The target is a DUF7674 family protein from Roseateles.

Target sequence: MTLIELYNSLRERYPGISQKADGLHTRLWGPPEPDFAYVWFESLAIAINLEMAAEVDPATYKSLLNYLDGALAGGSTELRDCLDAGFMENLFWQIASVKARPYWEITPKRLREFHVAFHGRSPLA

Starting nanobody (VHH), numbered sequentially along the chain: EVQLVESGGGLVQPGGSLRLSCAASDYEGEILTTGWYRQAPGKGREFVAAISSGGSTNYADSVKGRFTISRDNSKNTVYLQMNSLRAEDTAVYYCAARPPRRRAELYWGQGTQVTVSS

In silico complex, binder last:
Amino acid sequence: MTLIELYNSLRERYPGISQKADGLHTRLWGPPEPDFAYVWFESLAIAINLEMAAEVDPATYKSLLNYLDGALAGGSTELRDCLDAGFMENLFWQIASVKARPYWEITPKRLREFHVAFHGRSPLA
Amino acid sequence: EVQLVESGGGLVQPGGSLRLSCAASDYEGEILTTGWYRQAPGKGREFVAAISSGGSTNYADSVKGRFTISRDNSKNTVYLQMNSLRAEDTAVYYCAARPPRRRAELYWGQGTQVTVSS
Repeated sequence: MTLIELYNSLRERYPGISQKADGLHTRLWGPPEPDFAYVWFESLAIAINLEMAAEVDPATYKSLLNYLDGALAGGSTELRDCLDAGFMENLFWQIASVKARPYWEITPKRLREFHVAFHGRSPLA
Repeated sequence: EVQLVESGGGLVQPGGSLRLSCAASDYEGEILTTGWYRQAPGKGREFVAAISSGGSTNYADSVKGRFTISRDNSKNTVYLQMNSLRAEDTAVYYCAARPPRRRAELYWGQGTQVTVSS
């Protein structure tokens, strides 16, 4: 799976959070389009962080996180780098541990490993 | 840490042109997704144009057709060619870049003034 394929499928499967990500993306990069998919995943992480801060039930995003984890299997290097550097490095940024915990607990292990490898700790520390 | 320095601002009459430059220093990494933003007095900062690491471009509707963003990778410099300038383009123009493998915060330049007046 390519990064652009993942970008397109996420927007089809998860239109609600994708529209929130689009709003954040547009302020920084203009209208969403596939060649900007790499930085769009940063905006997706930020959109989910805002949901955490608002204490939206993490069950809402469990399937999305599982879908991203599944996409790593047989995914391109660009897709893996984006989910590492674009998405997981930014997920949980500036989120209080008490609000991050329910989301961290449902985050797949491979995605957690990206986060810990970069930050040196979980967001719960 | 990446340092961004804008240049090329100035005073110009309506219908005129300016070319802004955004030079990156203290950076040895990949080509960064980079944008131009502007802030008029009393307003919030707004998106003007962006160029992806792969070279694709986006523009705000208000500047599309008049402004062109481009990049010279050999100089680590991003340009904004501004044609057919209007009074409403008067603002401080900032460039910003997404740092590789860093937090979501952008690196920002200090800004360059563009004034369009008759």

All structures and binding outcomes described here come from computation, and none has been measured.

Assuming the binder acquires R102G, its complex with the target is predicted to be more stable. In CDR3, Arg102 only grazes target Glu89 and Asn90, whereas Gly102 forms a backbone hydrogen bond to Glu89. Glycine may let the loop settle into this position, although binder Arg98 loses its hydrogen bond to the backbone of target Ala85. The mutant becomes the parent, the design on which further mutations are made.

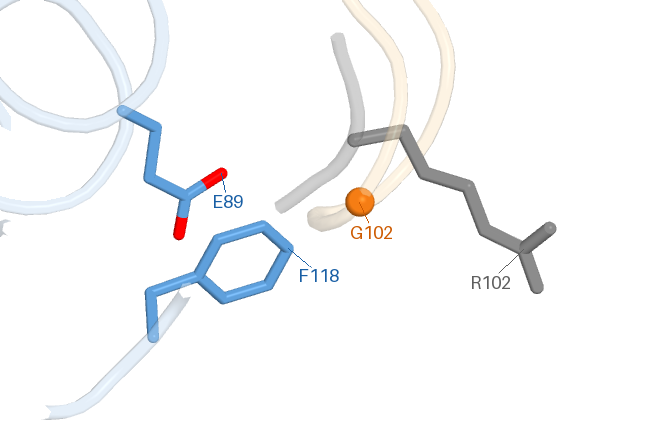
R102G beside target Glu89 and Phe118, with the old residue in gray, the new one in orange and the target in blue. In every panel, a dashed line is a polar contact in that particular model; the description keeps to bonds found in a majority of the models.

For S56R, the predicted effect on binding is strongly unfavorable. Ser56, in CDR2, hydrogen bonds to target Asp35. Arginine gives up that bond, lying along target Glu33, Asp35 and Phe36 and forming a salt bridge with Glu33. The short polar contact appears to be worth more than the new charge pair, and the parent keeps its serine.

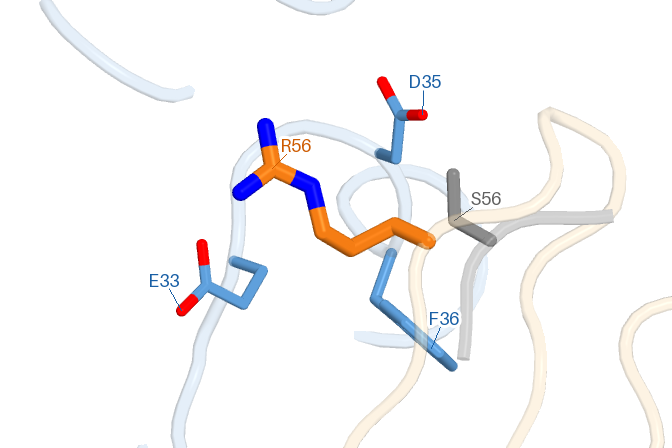
S56R with target Glu33, Asp35 and Phe36.

With the parent as the baseline, T34N leaves predicted affinity about where it was. Threonine and asparagine alike only brush target Trp29 from this CDR1 position, so there seems little to gain or lose. The mutation is not retained.

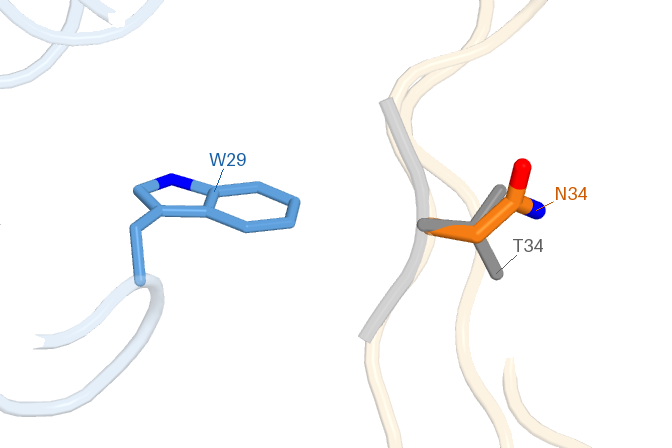
T34N near target Trp29.

A50W is worth a look because it severely impairs modelled binding. Ala50, in CDR2, sits against target Trp29 and Phe36, and with tryptophan in its place the binder cannot be positioned reliably. A plausible inference is that the two aromatic rings leave no room for an indole. Alanine stays.

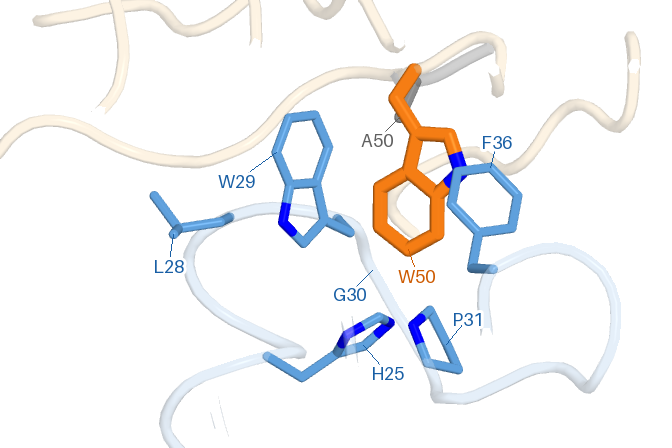
A50W laid onto the parent's pose, with target His25, Leu28, Trp29, Gly30, Pro31 and Phe36.

Adding T33M and A104M to the binder should make little difference to binding. In CDR1, Met33 meets the same target residues as threonine: Trp29, Phe36 and Val39. In CDR3, Met104 reaches target Trp93, where alanine only skimmed target Asn90. Among other shifts, binder Leu32 gains contact with target Tyr38 and binder Arg98 loses target Val39. The added hydrophobic bulk brings no evident net benefit, and neither mutation is kept.

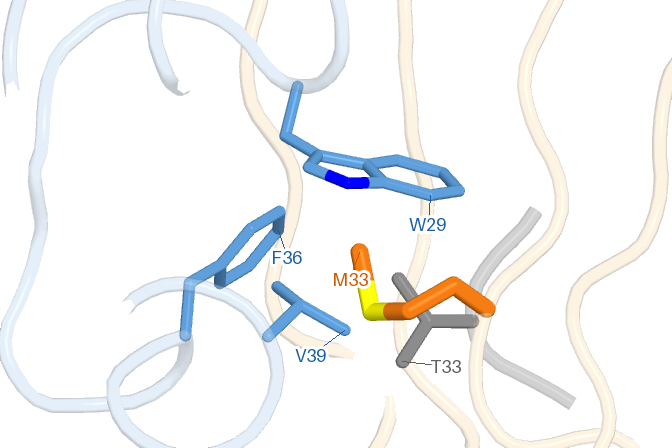
T33M with target Trp29, Phe36 and Val39.

Against the parent, the mutant carrying T34Y and A50L is predicted to lose heavily on binding. Tyr34 finds no lasting partner on the target. Leu50 still touches target Trp29 and Phe36, but binder Thr33 loses target Phe36 and Val39, and the framework residue Phe47 loses target Leu28. Leucine may hold its neighbours away from the surface, though its effect cannot be separated from that of the tyrosine. Both are discarded.

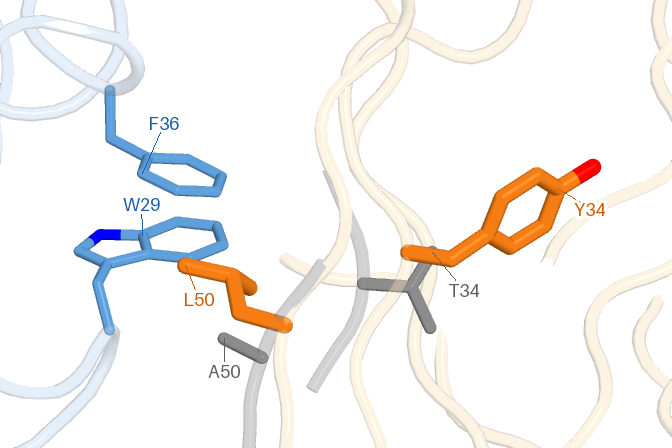
A50L and T34Y with target Trp29 and Phe36.

If the binder acquires L106I, the complex is expected to be less stable. Both isomers rest against target Leu28 and Trp29 from CDR3, so the contacts do not explain the loss. Branching nearer the backbone may simply fit less well. Leu106 is retained.

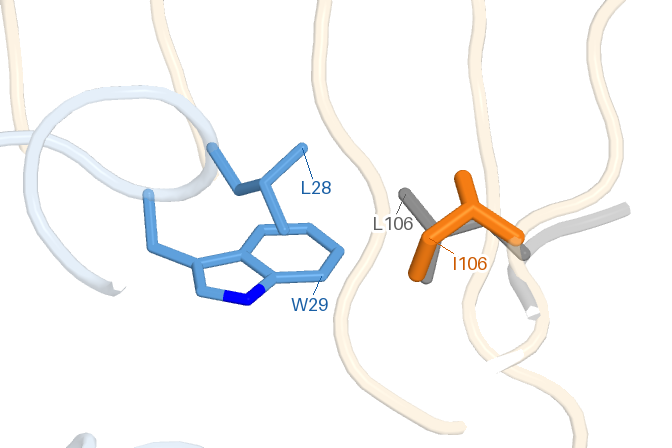
L106I with target Leu28 and Trp29.

For A50L combined with R101K, the computed effect on binding is unfavorable. Arg101, in CDR3, forms salt bridges with target Asp84 and Glu89, whereas lysine pairs with target Asp81 and lies against target Tyr38. Conserving the charge therefore does not conserve the partners. Leu50 keeps the contacts of alanine, but binder Thr33 loses target Trp29, Phe36 and Val39, echoing the earlier Leu50 mutant. Either mutation could be responsible, and the parent stands.

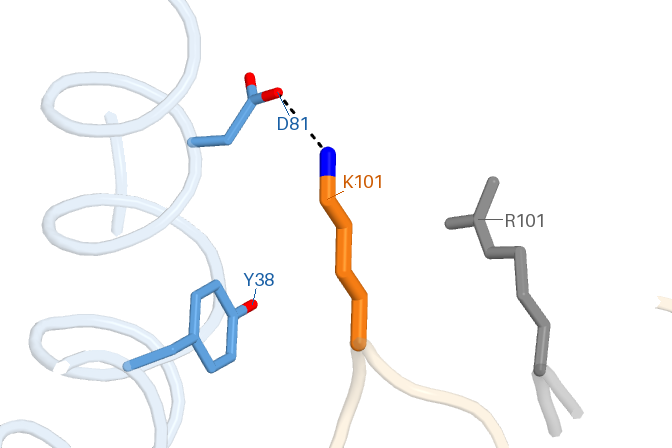
R101K with target Tyr38 and Asp81, the parent laid onto the mutant's pose.

Relative to the parent, T33W with N58L sharply lowers predicted affinity. In the parent, Thr33 lies against target Trp29, Phe36 and Val39, while Asn58 in CDR2 hydrogen bonds to target Glu33 and to the backbone of target Trp29 and Pro31. The mutant yields no trustworthy binding arrangement. Leucine's side chain cannot form those bonds and tryptophan may crowd the aromatic patch, but their shares of the loss are unknown. Neither is carried forward.

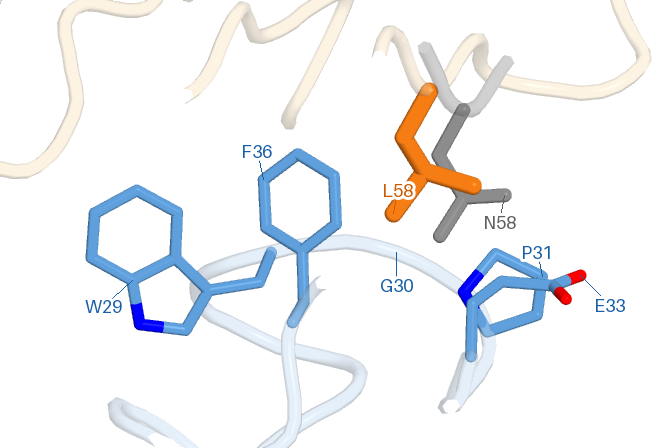
N58L with target Trp29, Gly30, Pro31, Glu33 and Phe36.

R98K merits attention because it improves predicted binding. At this CDR3 position, lysine preserves the salt bridge to target Glu42 and the contact with target Trp29, while giving up arginine's contacts with target Tyr38 and Val39. Binder Leu32 now meets Tyr38, and binder Ala104 meets Glu42. The slimmer cation perhaps lets these neighbours approach while still pairing with the acid. This mutant becomes the parent.

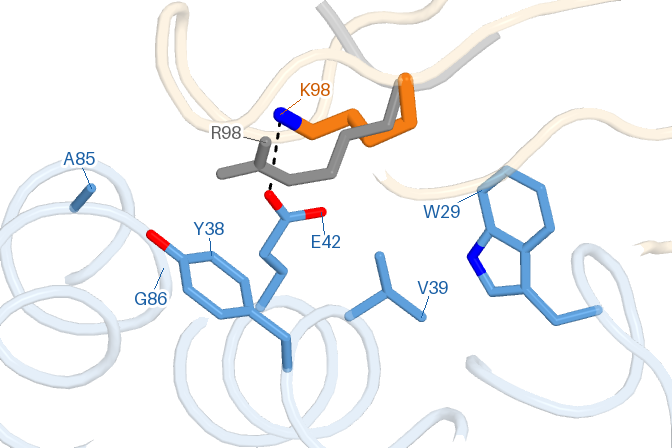
R98K with target Trp29, Tyr38, Val39, Glu42, Ala85 and Gly86.

Adding T33V and R103L is expected to make binding tighter. Val33 replaces threonine's hydroxyl with a methyl group, retaining target Trp29 and Phe36 and adding Val39. In CDR3, Leu103 keeps arginine's backbone hydrogen bond to target Glu89 and its contact with target Trp93, and also nestles against Glu89 and target Phe118. Binder Ala50 loses target Trp29. Both mutations put nonpolar side chains on largely nonpolar surfaces, a reasonable source of the gain, although neither is tested alone. Both pass into the new parent.

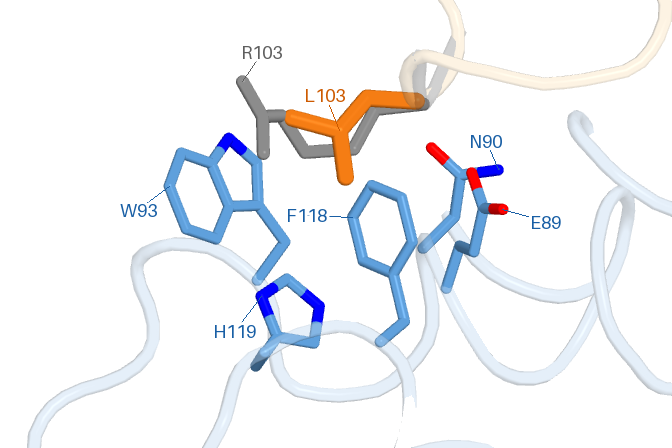
R103L with target Glu89, Asn90, Trp93, Phe118 and His119.

Against the parent, A104T likely ties on predicted binding. The backbone hydrogen bond to target Asn90 persists, while the residue trades contact with target Glu42 for target Ile46. The exchange appears even, and Ala104 stays.

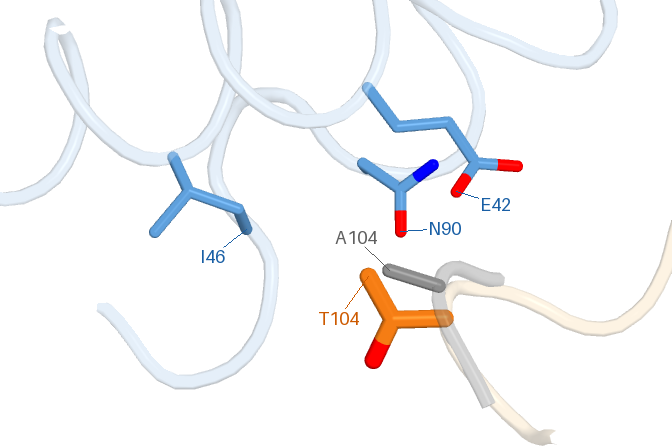
A104T with target Glu42, Ile46 and Asn90.

Assuming the binder takes on S52T and P100Y, the modelled complex is about as stable as before. Thr52 in CDR2 touches target Phe36 just as serine does. In CDR3, Tyr100 leans on target Tyr38, which proline only grazed, and binder Ala50 regains target Trp29. These additions yield no clear advantage, so the parent is unchanged.

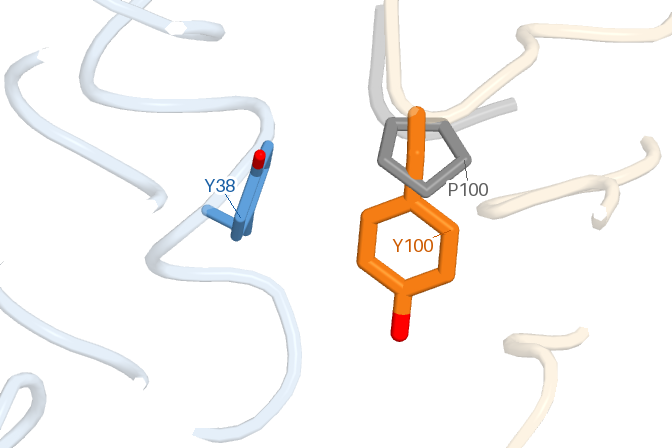
P100Y beside target Tyr38.

For R101Y, the predicted effect on binding is unfavorable. The salt bridges from Arg101 to target Asp84 and Glu89 disappear, as does its contact with target Ala85, leaving tyrosine in only glancing contact with Glu89. Binder Leu103 also loses its backbone hydrogen bond to that glutamate. This single mutation suggests that the acidic pair calls for a cation able to span it, and arginine is kept.

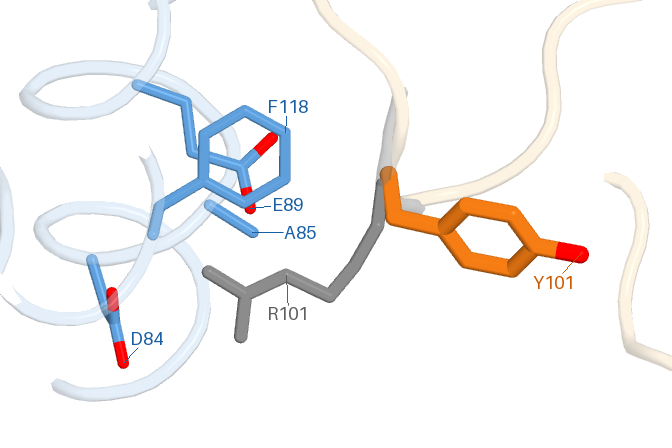
R101Y with target Asp84, Ala85, Glu89 and Phe118.

Taking the parent as the baseline, L32G lowers computed affinity. Leu32 in CDR1 rests on target Tyr38, whereas glycine makes no consistent contact. Binder Pro100 gains a backbone hydrogen bond to Tyr38 and binder Ala50 regains target Trp29, but binder Leu103 no longer lies against target Glu89. The loss of hydrophobic cover on the tyrosine, possibly with a looser loop, may account for the decline. Leucine remains.

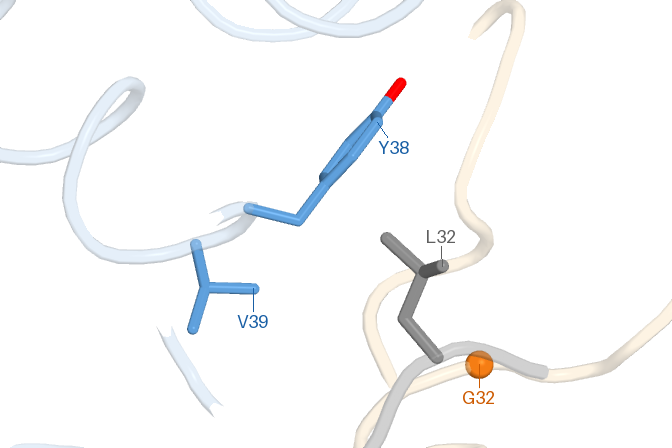
L32G with target Tyr38 and Val39.

E28T is worth noting because it hardly moves predicted binding. Neither glutamate nor threonine at this CDR1 position of the binder engages the target consistently, which fits a site outside the interface. The mutation is not adopted.

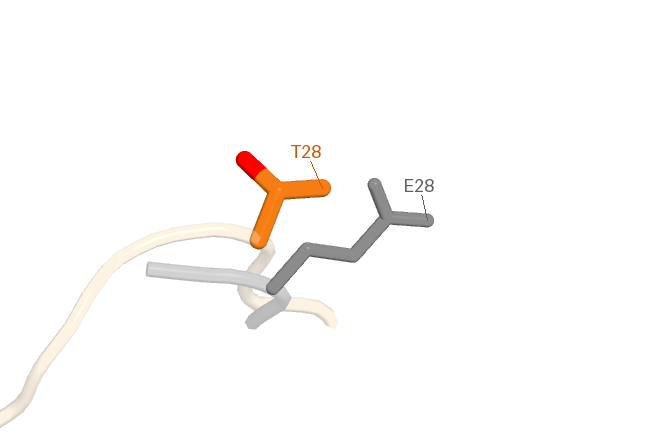
E28T, with no target residue close enough to be drawn.

Adding S52F should leave modelled binding much the same. Phe52 keeps serine's contact with target Phe36 and extends to target Tyr38, and binder Ala50 regains target Trp29. Binder Val33, however, loses target Phe36 and Val39, so the gains and losses may cancel. Ser52 is retained.

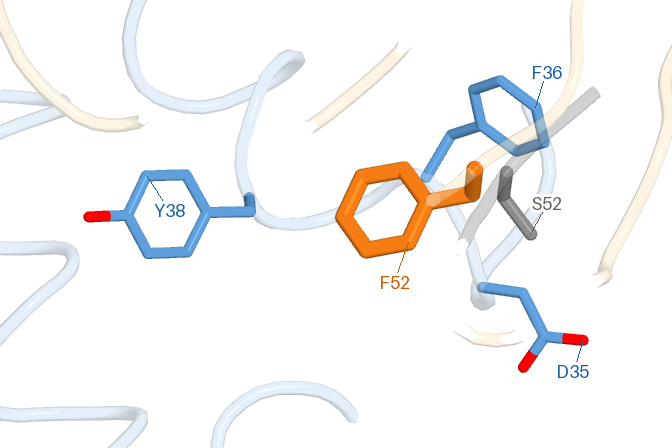
S52F with target Asp35, Phe36 and Tyr38.

The best design overall carries T33V, R98K, R102G and R103L. It is predicted to bind far better than the starting nanobody, and its interface is modelled with confidence.

Final sequence: EVQLVESGGGLVQPGGSLRLSCAASDYEGEILVTGWYRQAPGKGREFVAAISSGGSTNYADSVKGRFTISRDNSKNTVYLQMNSLRAEDTAVYYCAAKPPRGLAELYWGQGTQVTVSS

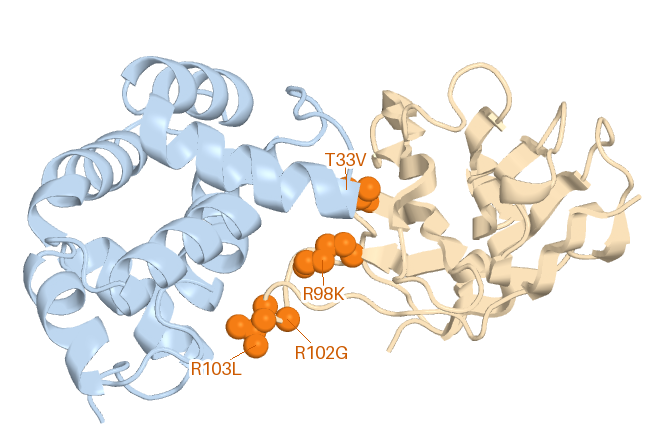
The whole final complex, with the target in pale blue, the binder in pale orange and the side chains that differ from the start as orange spheres.

The predictions favor a binder that covers target Leu28, Trp29, Phe36, Tyr38 and Val39 with closely fitting, mostly nonpolar side chains. On the binder, this means leucine at 32 and 106, a compact residue such as valine at 33 and alanine at 50, supported by the unmutated framework residues Tyr37 and Phe47. At the edge of this patch, short polar side chains supply hydrogen bonds, from binder Ser56 to target Asp35 and from binder Asn58 to the target backbone.

In CDR3, the predictions favor cations matched to particular target acids: Lys98 for Glu42, and Arg101 for Asp84 and Glu89. The binder backbone at 102 to 104 bonds to target Glu89 and Asn90, with glycine preferred to arginine at 102. Binder Leu103, tested only alongside Val33, covers target Trp93 and Phe118.

The changes to avoid, by these predictions, are bulk at binder position 50, arginine at 56, glycine at 32, isoleucine at 106, replacement of Arg101, and the pairing of Trp33 with Leu58. The substitutions tried at 28, 52, 100 and 104, some only in pairs, appear tolerated but bring no gain. Extra contacts alone do not reliably improve predicted binding, especially when they displace existing ones.